Interviewer: An arginine sits where the target's last strand gives way to its tail. What surrounds it?

Designer: A mostly nonpolar strand face with charged edges. The target is the ubiquitin-like domain of rabbit FUBI-ribosomal protein eS30 fusion protein, and the binder is a helical, 93-residue minibinder. Every structure and outcome here is a computed prediction, with nothing measured experimentally.

Interviewer: The target sequence is: MQLFVRAQELHTLEVTGRETVAQIKAHVASLEGIAPEDQVVLLAGTPLEDEATLGQCGVEALSTLEVAGRMLGG

The starting binder, our first template, is: SKARRRRDYAIYAQMLVSRALRSPEFASDKGARRVLRKLQKLFRELPRDLRMSPRQRRALARLSRKLIARMKKAGKSPREIRQFARAFRMALA

Backbone model:
Amino acid sequence: MQLFVRAQELHTLEVTGRETVAQIKAHVASLEGIAPEDQVVLLAGTPLEDEATLGQCGVEALSTLEVAGRMLGG
Amino acid sequence: SKARRRRDYAIYAQMLVSRALRSPEFASDKGARRVLRKLQKLFRELPRDLRMSPRQRRALARLSRKLIARMKKAGKSPREIRQFARAFRMALA
Repeated sequence: MQLFVRAQELHTLEVTGRETVAQIKAHVASLEGIAPEDQVVLLAGTPLEDEATLGQCGVEALSTLEVAGRMLGG
Repeated sequence: SKARRRRDYAIYAQMLVSRALRSPEFASDKGARRVLRKLQKLFRELPRDLRMSPRQRRALARLSRKLIARMKKAGKSPREIRQFARAFRMALA
């Protein structure tokens, strides 16, 4: 199924629903350079837990996940 | 933990504010933009762990109420208003 991920840019991912939120963060890290520990992944304004699967979170086809990133300012 | 939850919502709120400042949707509303810039400054001043002092918590609460009121007067969608309001409320919880 297709999933939209809106971070700094909009990404379209092909997923099975068995992926974890942590795996989504790793993928976003490779795309945008934001470390996974600095990311918050949200569905409908609710932060999702790293160990939860997309299926457990109720993510459906064509859902949009938001990714908010904390930039380290030193 | 509730500290992590508040941190996560603060990060989300910061993103919403930054996104709104770049949005054409707020471009002509100088009052809303002033409140958004004050919110952005408040978030920029927070420590790395995003903890807020009592003074900063009061400022966030005051500014968030002003922004929500202005969004309502401007006819923003209920979904967008709830998105901002919830992020601010949860960051303050």

How do they meet?

Designer: Binder helix 1 lies across the target's Val40, Leu42 and Ala68, while a binder loop reaches that arginine, Arg70.

Interviewer: The first candidate is D8I/L50W. Binder Asp8 rests against target Val40 and Pro47, and binder Leu50 against target Arg70. What happens?

Designer: It is predicted to be severely damaging, with no reliable binding mode. Either losing the acid or adding loop bulk could be responsible.

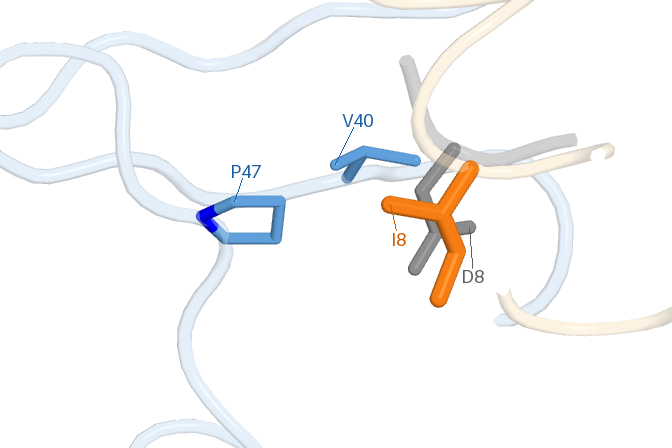
D8I beside target Val40 and Pro47, with the old side chain gray, the new one orange and target residues blue. In every panel, a dashed line is a polar contact in that particular model; the text follows the consensus of the predictions, so the two can differ.

Interviewer: And D8I/Y9A/R48V? Binder Tyr9, like Asp8, touches target Pro47, while binder Arg48 makes a backbone hydrogen bond to target Arg70.

Designer: This is expected to reduce affinity greatly. Again no convincing complex forms. D8I is a shared suspect, though never isolated.

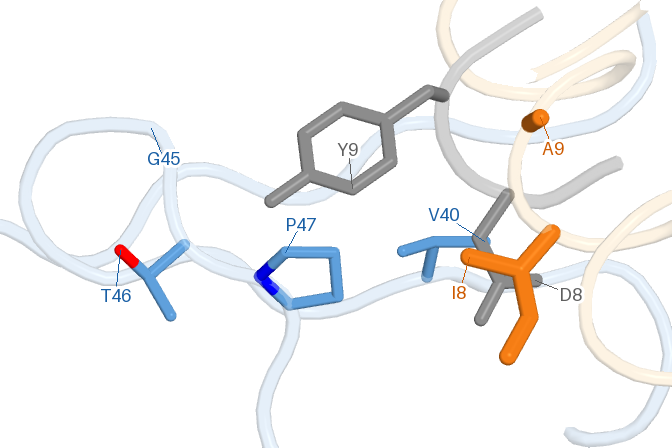
D8I/Y9A near target Val40, Gly45, Thr46 and Pro47.

Interviewer: What about D8L/I11V/M15N/R19K? Besides Asp8, it replaces Ile11, which touches target Val40 and Ala68 through Arg70; Met15, on target Ala68; and Arg19, salt-bridged to target Glu66.

Designer: It is predicted to be very damaging, leaving the binder's placement uncertain. Smaller side chains at 11 and 15 may cover the nonpolar face poorly.

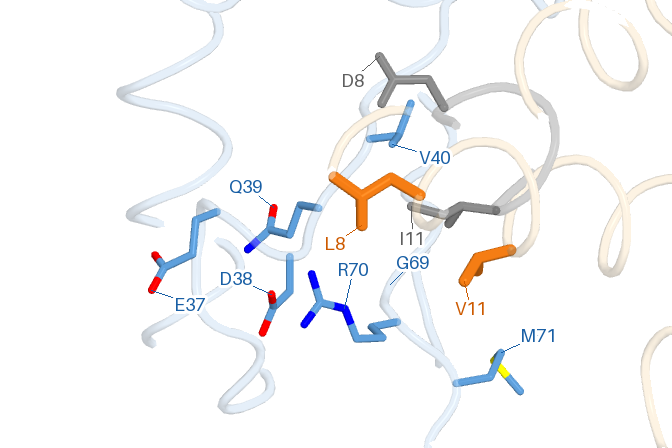
I11V and D8L with target residues including Val40, Gly69 and Arg70.

Interviewer: In R48K/E80V/A85R, only Arg48 starts with a steady partner, target Arg70. How does it fare?

Designer: It is predicted to be tolerated, and the template stays. Binder Lys48 only grazes target Arg70, but binder Gln14 now hydrogen-bonds to that arginine and touches target Met71, perhaps compensating.

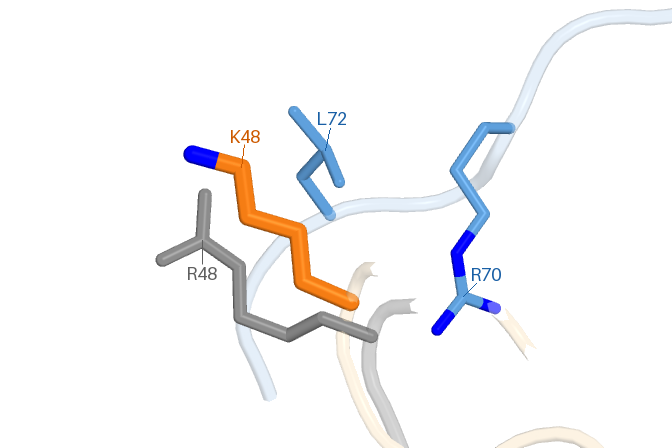
R48K beside target Arg70 and Leu72.

Interviewer: D8F/Y12F/R48D revisits Asp8 and Arg48, and alters Tyr12, which lies on target Leu42 and Gly45. The result?

Designer: Affinity is expected to fall sharply. Without a dependable pose, contacts cannot explain why, although binder position 8 has again become hydrophobic.

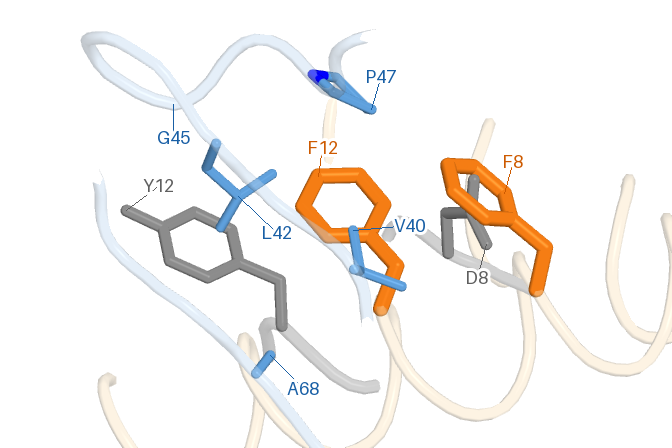
Y12F and D8F among target Val40, Leu42, Gly45, Pro47 and Ala68.

Interviewer: What of I11M/M15Y? Both old residues touch target Ala68, with Ile11 also reaching target Val40, Gly69 and Arg70.

Designer: The pair is expected to enhance affinity and becomes the template. Met11 keeps those contacts and adds target Asp38 and Gln39. Tyr15 covers target Glu66 as well as Ala68, and binder Tyr12 gains a hydrogen bond to Glu66. A longer, flexible chain and a broad ring probably cover this face better, though their contributions cannot be separated.

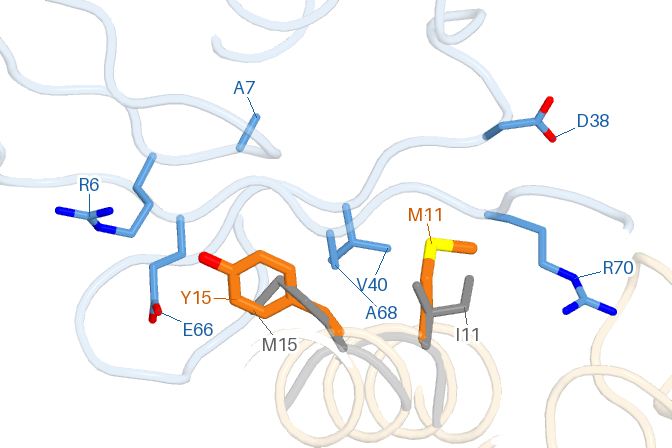
I11M/M15Y with target residues including Asp38, Val40, Glu66 and Ala68.

Interviewer: Next is M11L/P47W, changing that methionine and the binder's own Pro47, whose backbone hydrogen-bonds to target Arg70.

Designer: It is predicted to be damaging. Trp47 keeps the bond and leans on Arg70, but Leu11 misses target Asp38, and binder Phe43 and Leu46 lose their backbone bonds to Arg70. Shorter reach or a shifted loop could explain it.

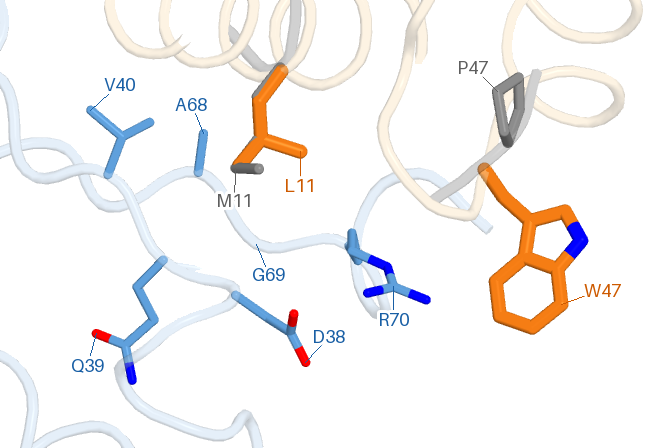
M11L/P47W with target Asp38 through Val40 and Ala68 through Arg70.

Interviewer: And M11I/Y15W/Q83K? Met11 spans the patch around target Val40, Tyr15 covers target Glu66 and Ala68, and Gln83 brushes Glu66.

Designer: This is predicted to be tolerated, without displacing the template. Ile11 touches only Val40 and Ala68, while Trp15 keeps the tyrosine's partners. Lys83 takes over binder Arg19's salt bridge to Glu66, so gains may offset losses.

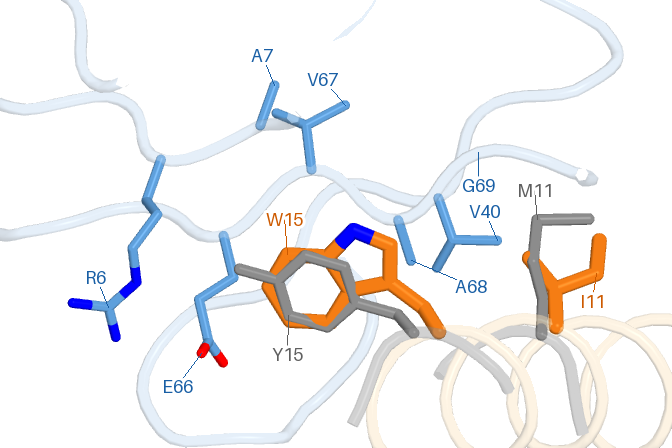
M11I/Y15W near target residues including Val40, Glu66 and Ala68.

Interviewer: K66R/R82A changes residues with no lasting target contact. Does that matter?

Designer: Predicted affinity is essentially unchanged, so the template stays. Neither replacement engages the target, which probably explains it.

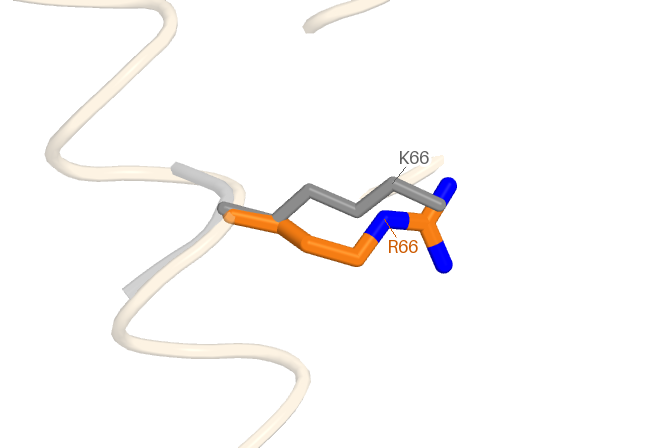
K66R, with no target residue close enough to draw.

Interviewer: Consider R7N/M11I/R19Y/R48H. Alongside Met11's contacts, Arg7 hydrogen-bonds to target Glu37's backbone, while Arg19 and Arg48 pair with target Glu66 and Asp38.

Designer: It is predicted to be highly damaging. Asn7 and Tyr19 make no steady contact, Ile11 covers less, and His48 has a backbone bond to target Arg70 in place of the salt bridge. Removing positive charges near the target's acids plausibly contributes.

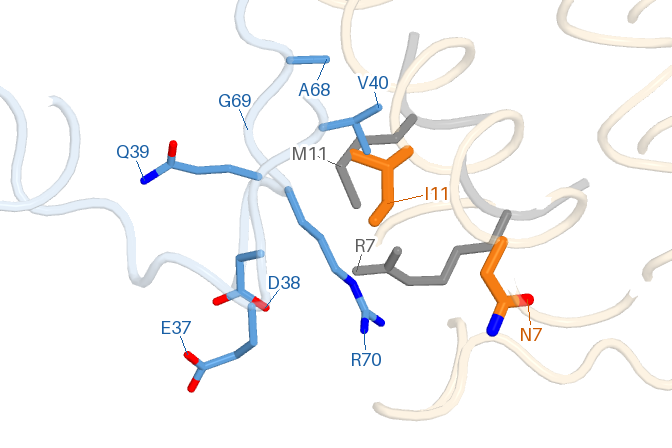
M11I and R7N with target residues including Glu37, Asp38 and Val40.

Interviewer: How about D8E/Q14N/R82A/Q83K? Asp8 sits on target Val40 and Pro47, Gln14 and Gln83 skim target Arg70 and Glu66 respectively, and Arg82 has no steady partner.

Designer: It is predicted to be advantageous, and all four changes carry forward. Glu8 keeps the same partners, Asn14 settles against target Met71, and Lys83 only brushes Glu66. Unlike the earlier replacements at 8, glutamate preserves the charge, which may matter, but no single change can take the credit.

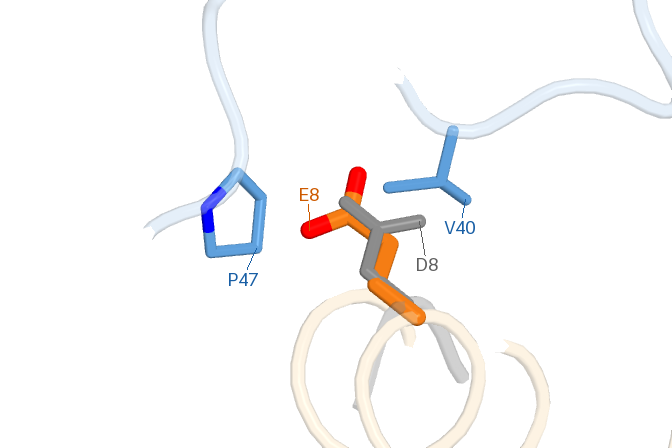
D8E beside target Val40 and Pro47.

Interviewer: Then R44L/L50F, where Arg44 touches target Gly73 and Leu50 now touches target Met71?

Designer: It is predicted to be tolerated, and the template is kept. Leu44 grazes target Gly74, and Phe50 rests on target Arg70. The target's tail may be flexible enough to accommodate either arrangement.

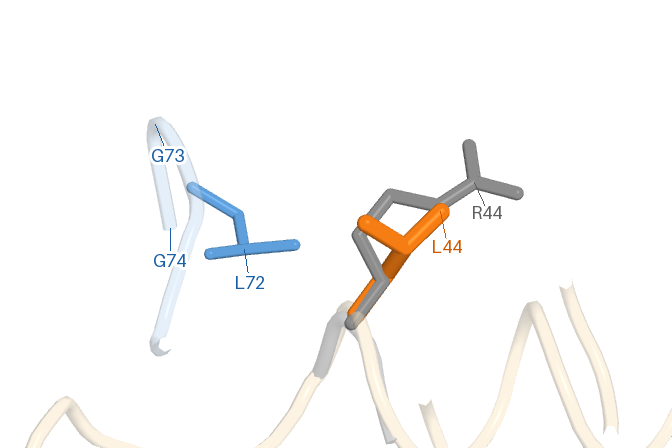
R44L near target Leu72, Gly73 and Gly74.

Interviewer: What does R4Y/Y12M/F43I/R44L do? Arg4 pairs with target Glu49, Tyr12 contacts target Leu42, Gly45 and Glu66, and Phe43 and Arg44 touch target Met71 and Gly73.

Designer: It is expected to reduce affinity drastically, and no trustworthy pose emerges. Since R44L appears in a tolerated candidate, suspicion falls more on removing the aromatic rings or Arg4's charge.

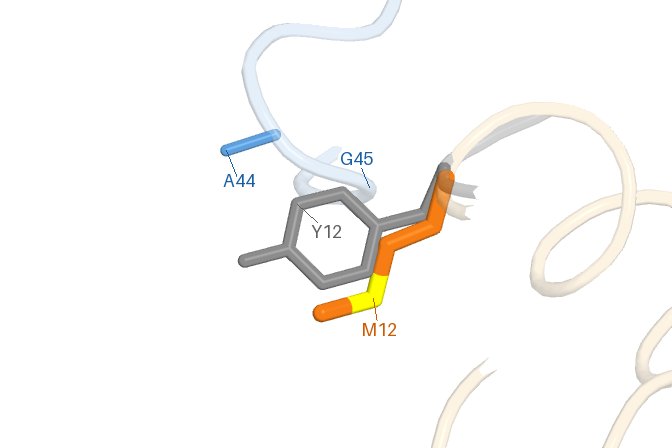
Y12M near target Ala44 and Gly45, with the old binder laid onto the new pose.

Interviewer: And K66R/R79Q/M90E, all at positions without steady target contact?

Designer: It is predicted to be slightly advantageous and becomes the template. The new residues still lack steady partners. Elsewhere, binder Tyr9 hydrogen-bonds to target Gly45's backbone, and binder Arg86 to target Thr46. Any effect is presumably indirect.

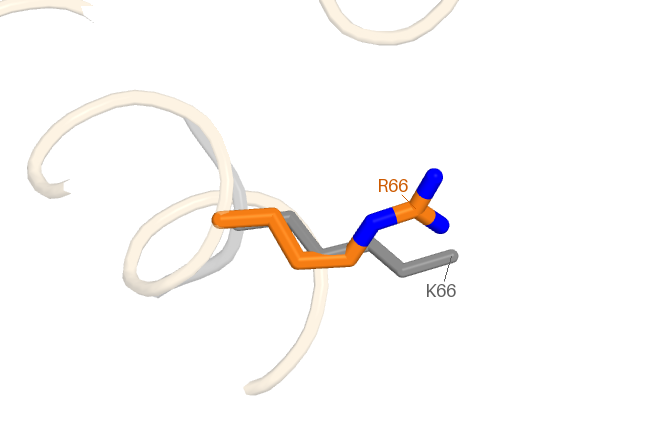
K66R, with no target residue within drawing distance.

Interviewer: In E8M/R19Y, Glu8 starts on target Val40 and Pro47, while Arg19 touches target Arg6 and pairs with Glu66. What follows?

Designer: A large reduction in affinity is expected. Met8 keeps the same neighbours and Tyr19 still touches Arg6, but the salt bridge disappears, as does binder Arg4's with target Glu49. Packing alone apparently cannot replace charge at one or both positions.

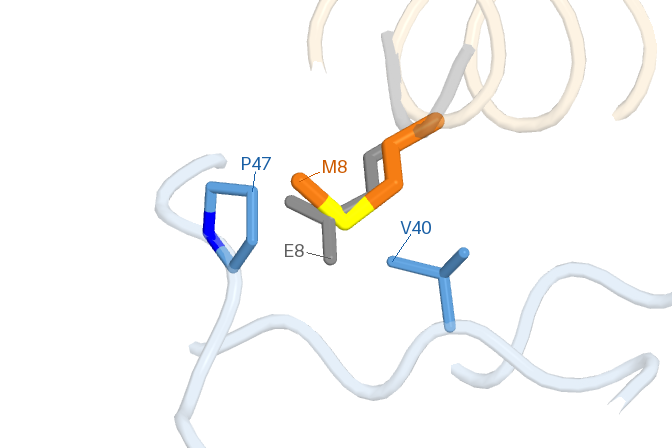
E8M beside target Val40 and Pro47.

Interviewer: What about Y15W/R48K? Tyr15 now hydrogen-bonds to target Arg6's backbone and covers Ala7 and Glu66 through Ala68. Binder Arg48 engages target Asp38 and Arg70.

Designer: It is predicted to be damaging. Trp15 bonds to target Val67's backbone instead, Lys48 keeps only the backbone bond to Arg70, and binder Met11 loses target Ala68 and Gly69. Each change appears in an earlier tolerated candidate, so the cost may depend on their pairing or on this template.

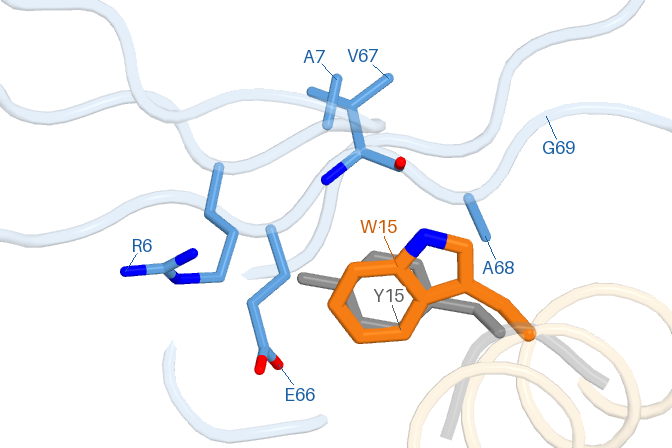
Y15W with target Arg6, Ala7 and Glu66 through Gly69.

Interviewer: And M11I/N14W? Met11 touches target Gln39, Val40 and Ala68 through Met71, and binder Asn14 also touches Met71.

Designer: This is predicted to be strongly damaging. Ile11 retains only Val40, Ala68 and Gly69, Trp14 lies on target Arg70, and binder Phe43 loses Met71. Because isoleucine is tolerated in another combination, the bulky tryptophan may contribute by displacing the target's tail.

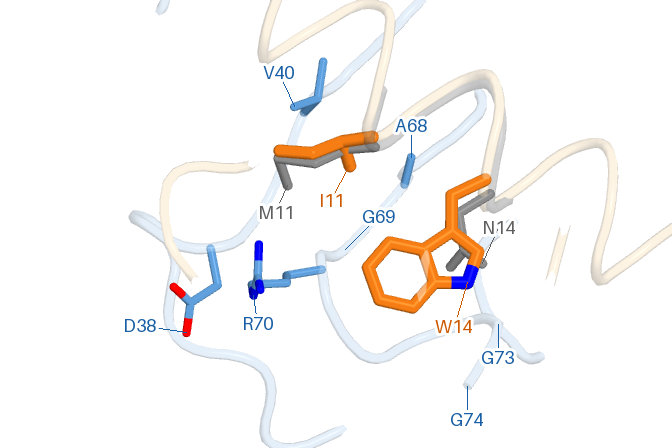
M11I/N14W with target residues including Val40, Ala68, Arg70 and Gly73.

Interviewer: Which design comes out best overall?

Designer: The one carrying D8E/I11M/Q14N/M15Y/K66R/R79Q/R82A/Q83K/M90E, predicted to bind far better than the start. Its sequence is: SKARRRREYAMYANYLVSRALRSPEFASDKGARRVLRKLQKLFRELPRDLRMSPRQRRALARLSRRLIARMKKAGKSPQEIAKFARAFREALA

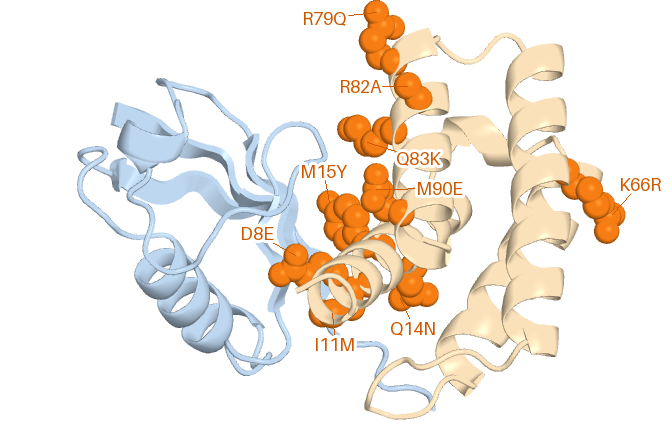
The final complex, with the target pale blue, the binder pale orange and side chains that differ from the start as orange spheres.

Interviewer: So what does this target want from a binder?

Designer: The predictions favor a helix covering the strand face. That means a long, flexible methionine at 11 reaching across target Val40, Ala68 and Arg70, and tyrosines at 12 and 15 that combine packing with hydrogen bonds. Around them, they favor an acid at binder position 8 and positive partners for the target's acids: Arg4 for Glu49, Arg48 for Asp38, and Arg19 and Lys83 for Glu66. Binder Asn14, Phe43 and Leu50 gather around target Met71.

They disfavor candidates with a hydrophobic residue at 8, tyrosine at 19, tryptophan at 14 or a replacement for Tyr12. Those changes always come with others, so each warning remains an inference.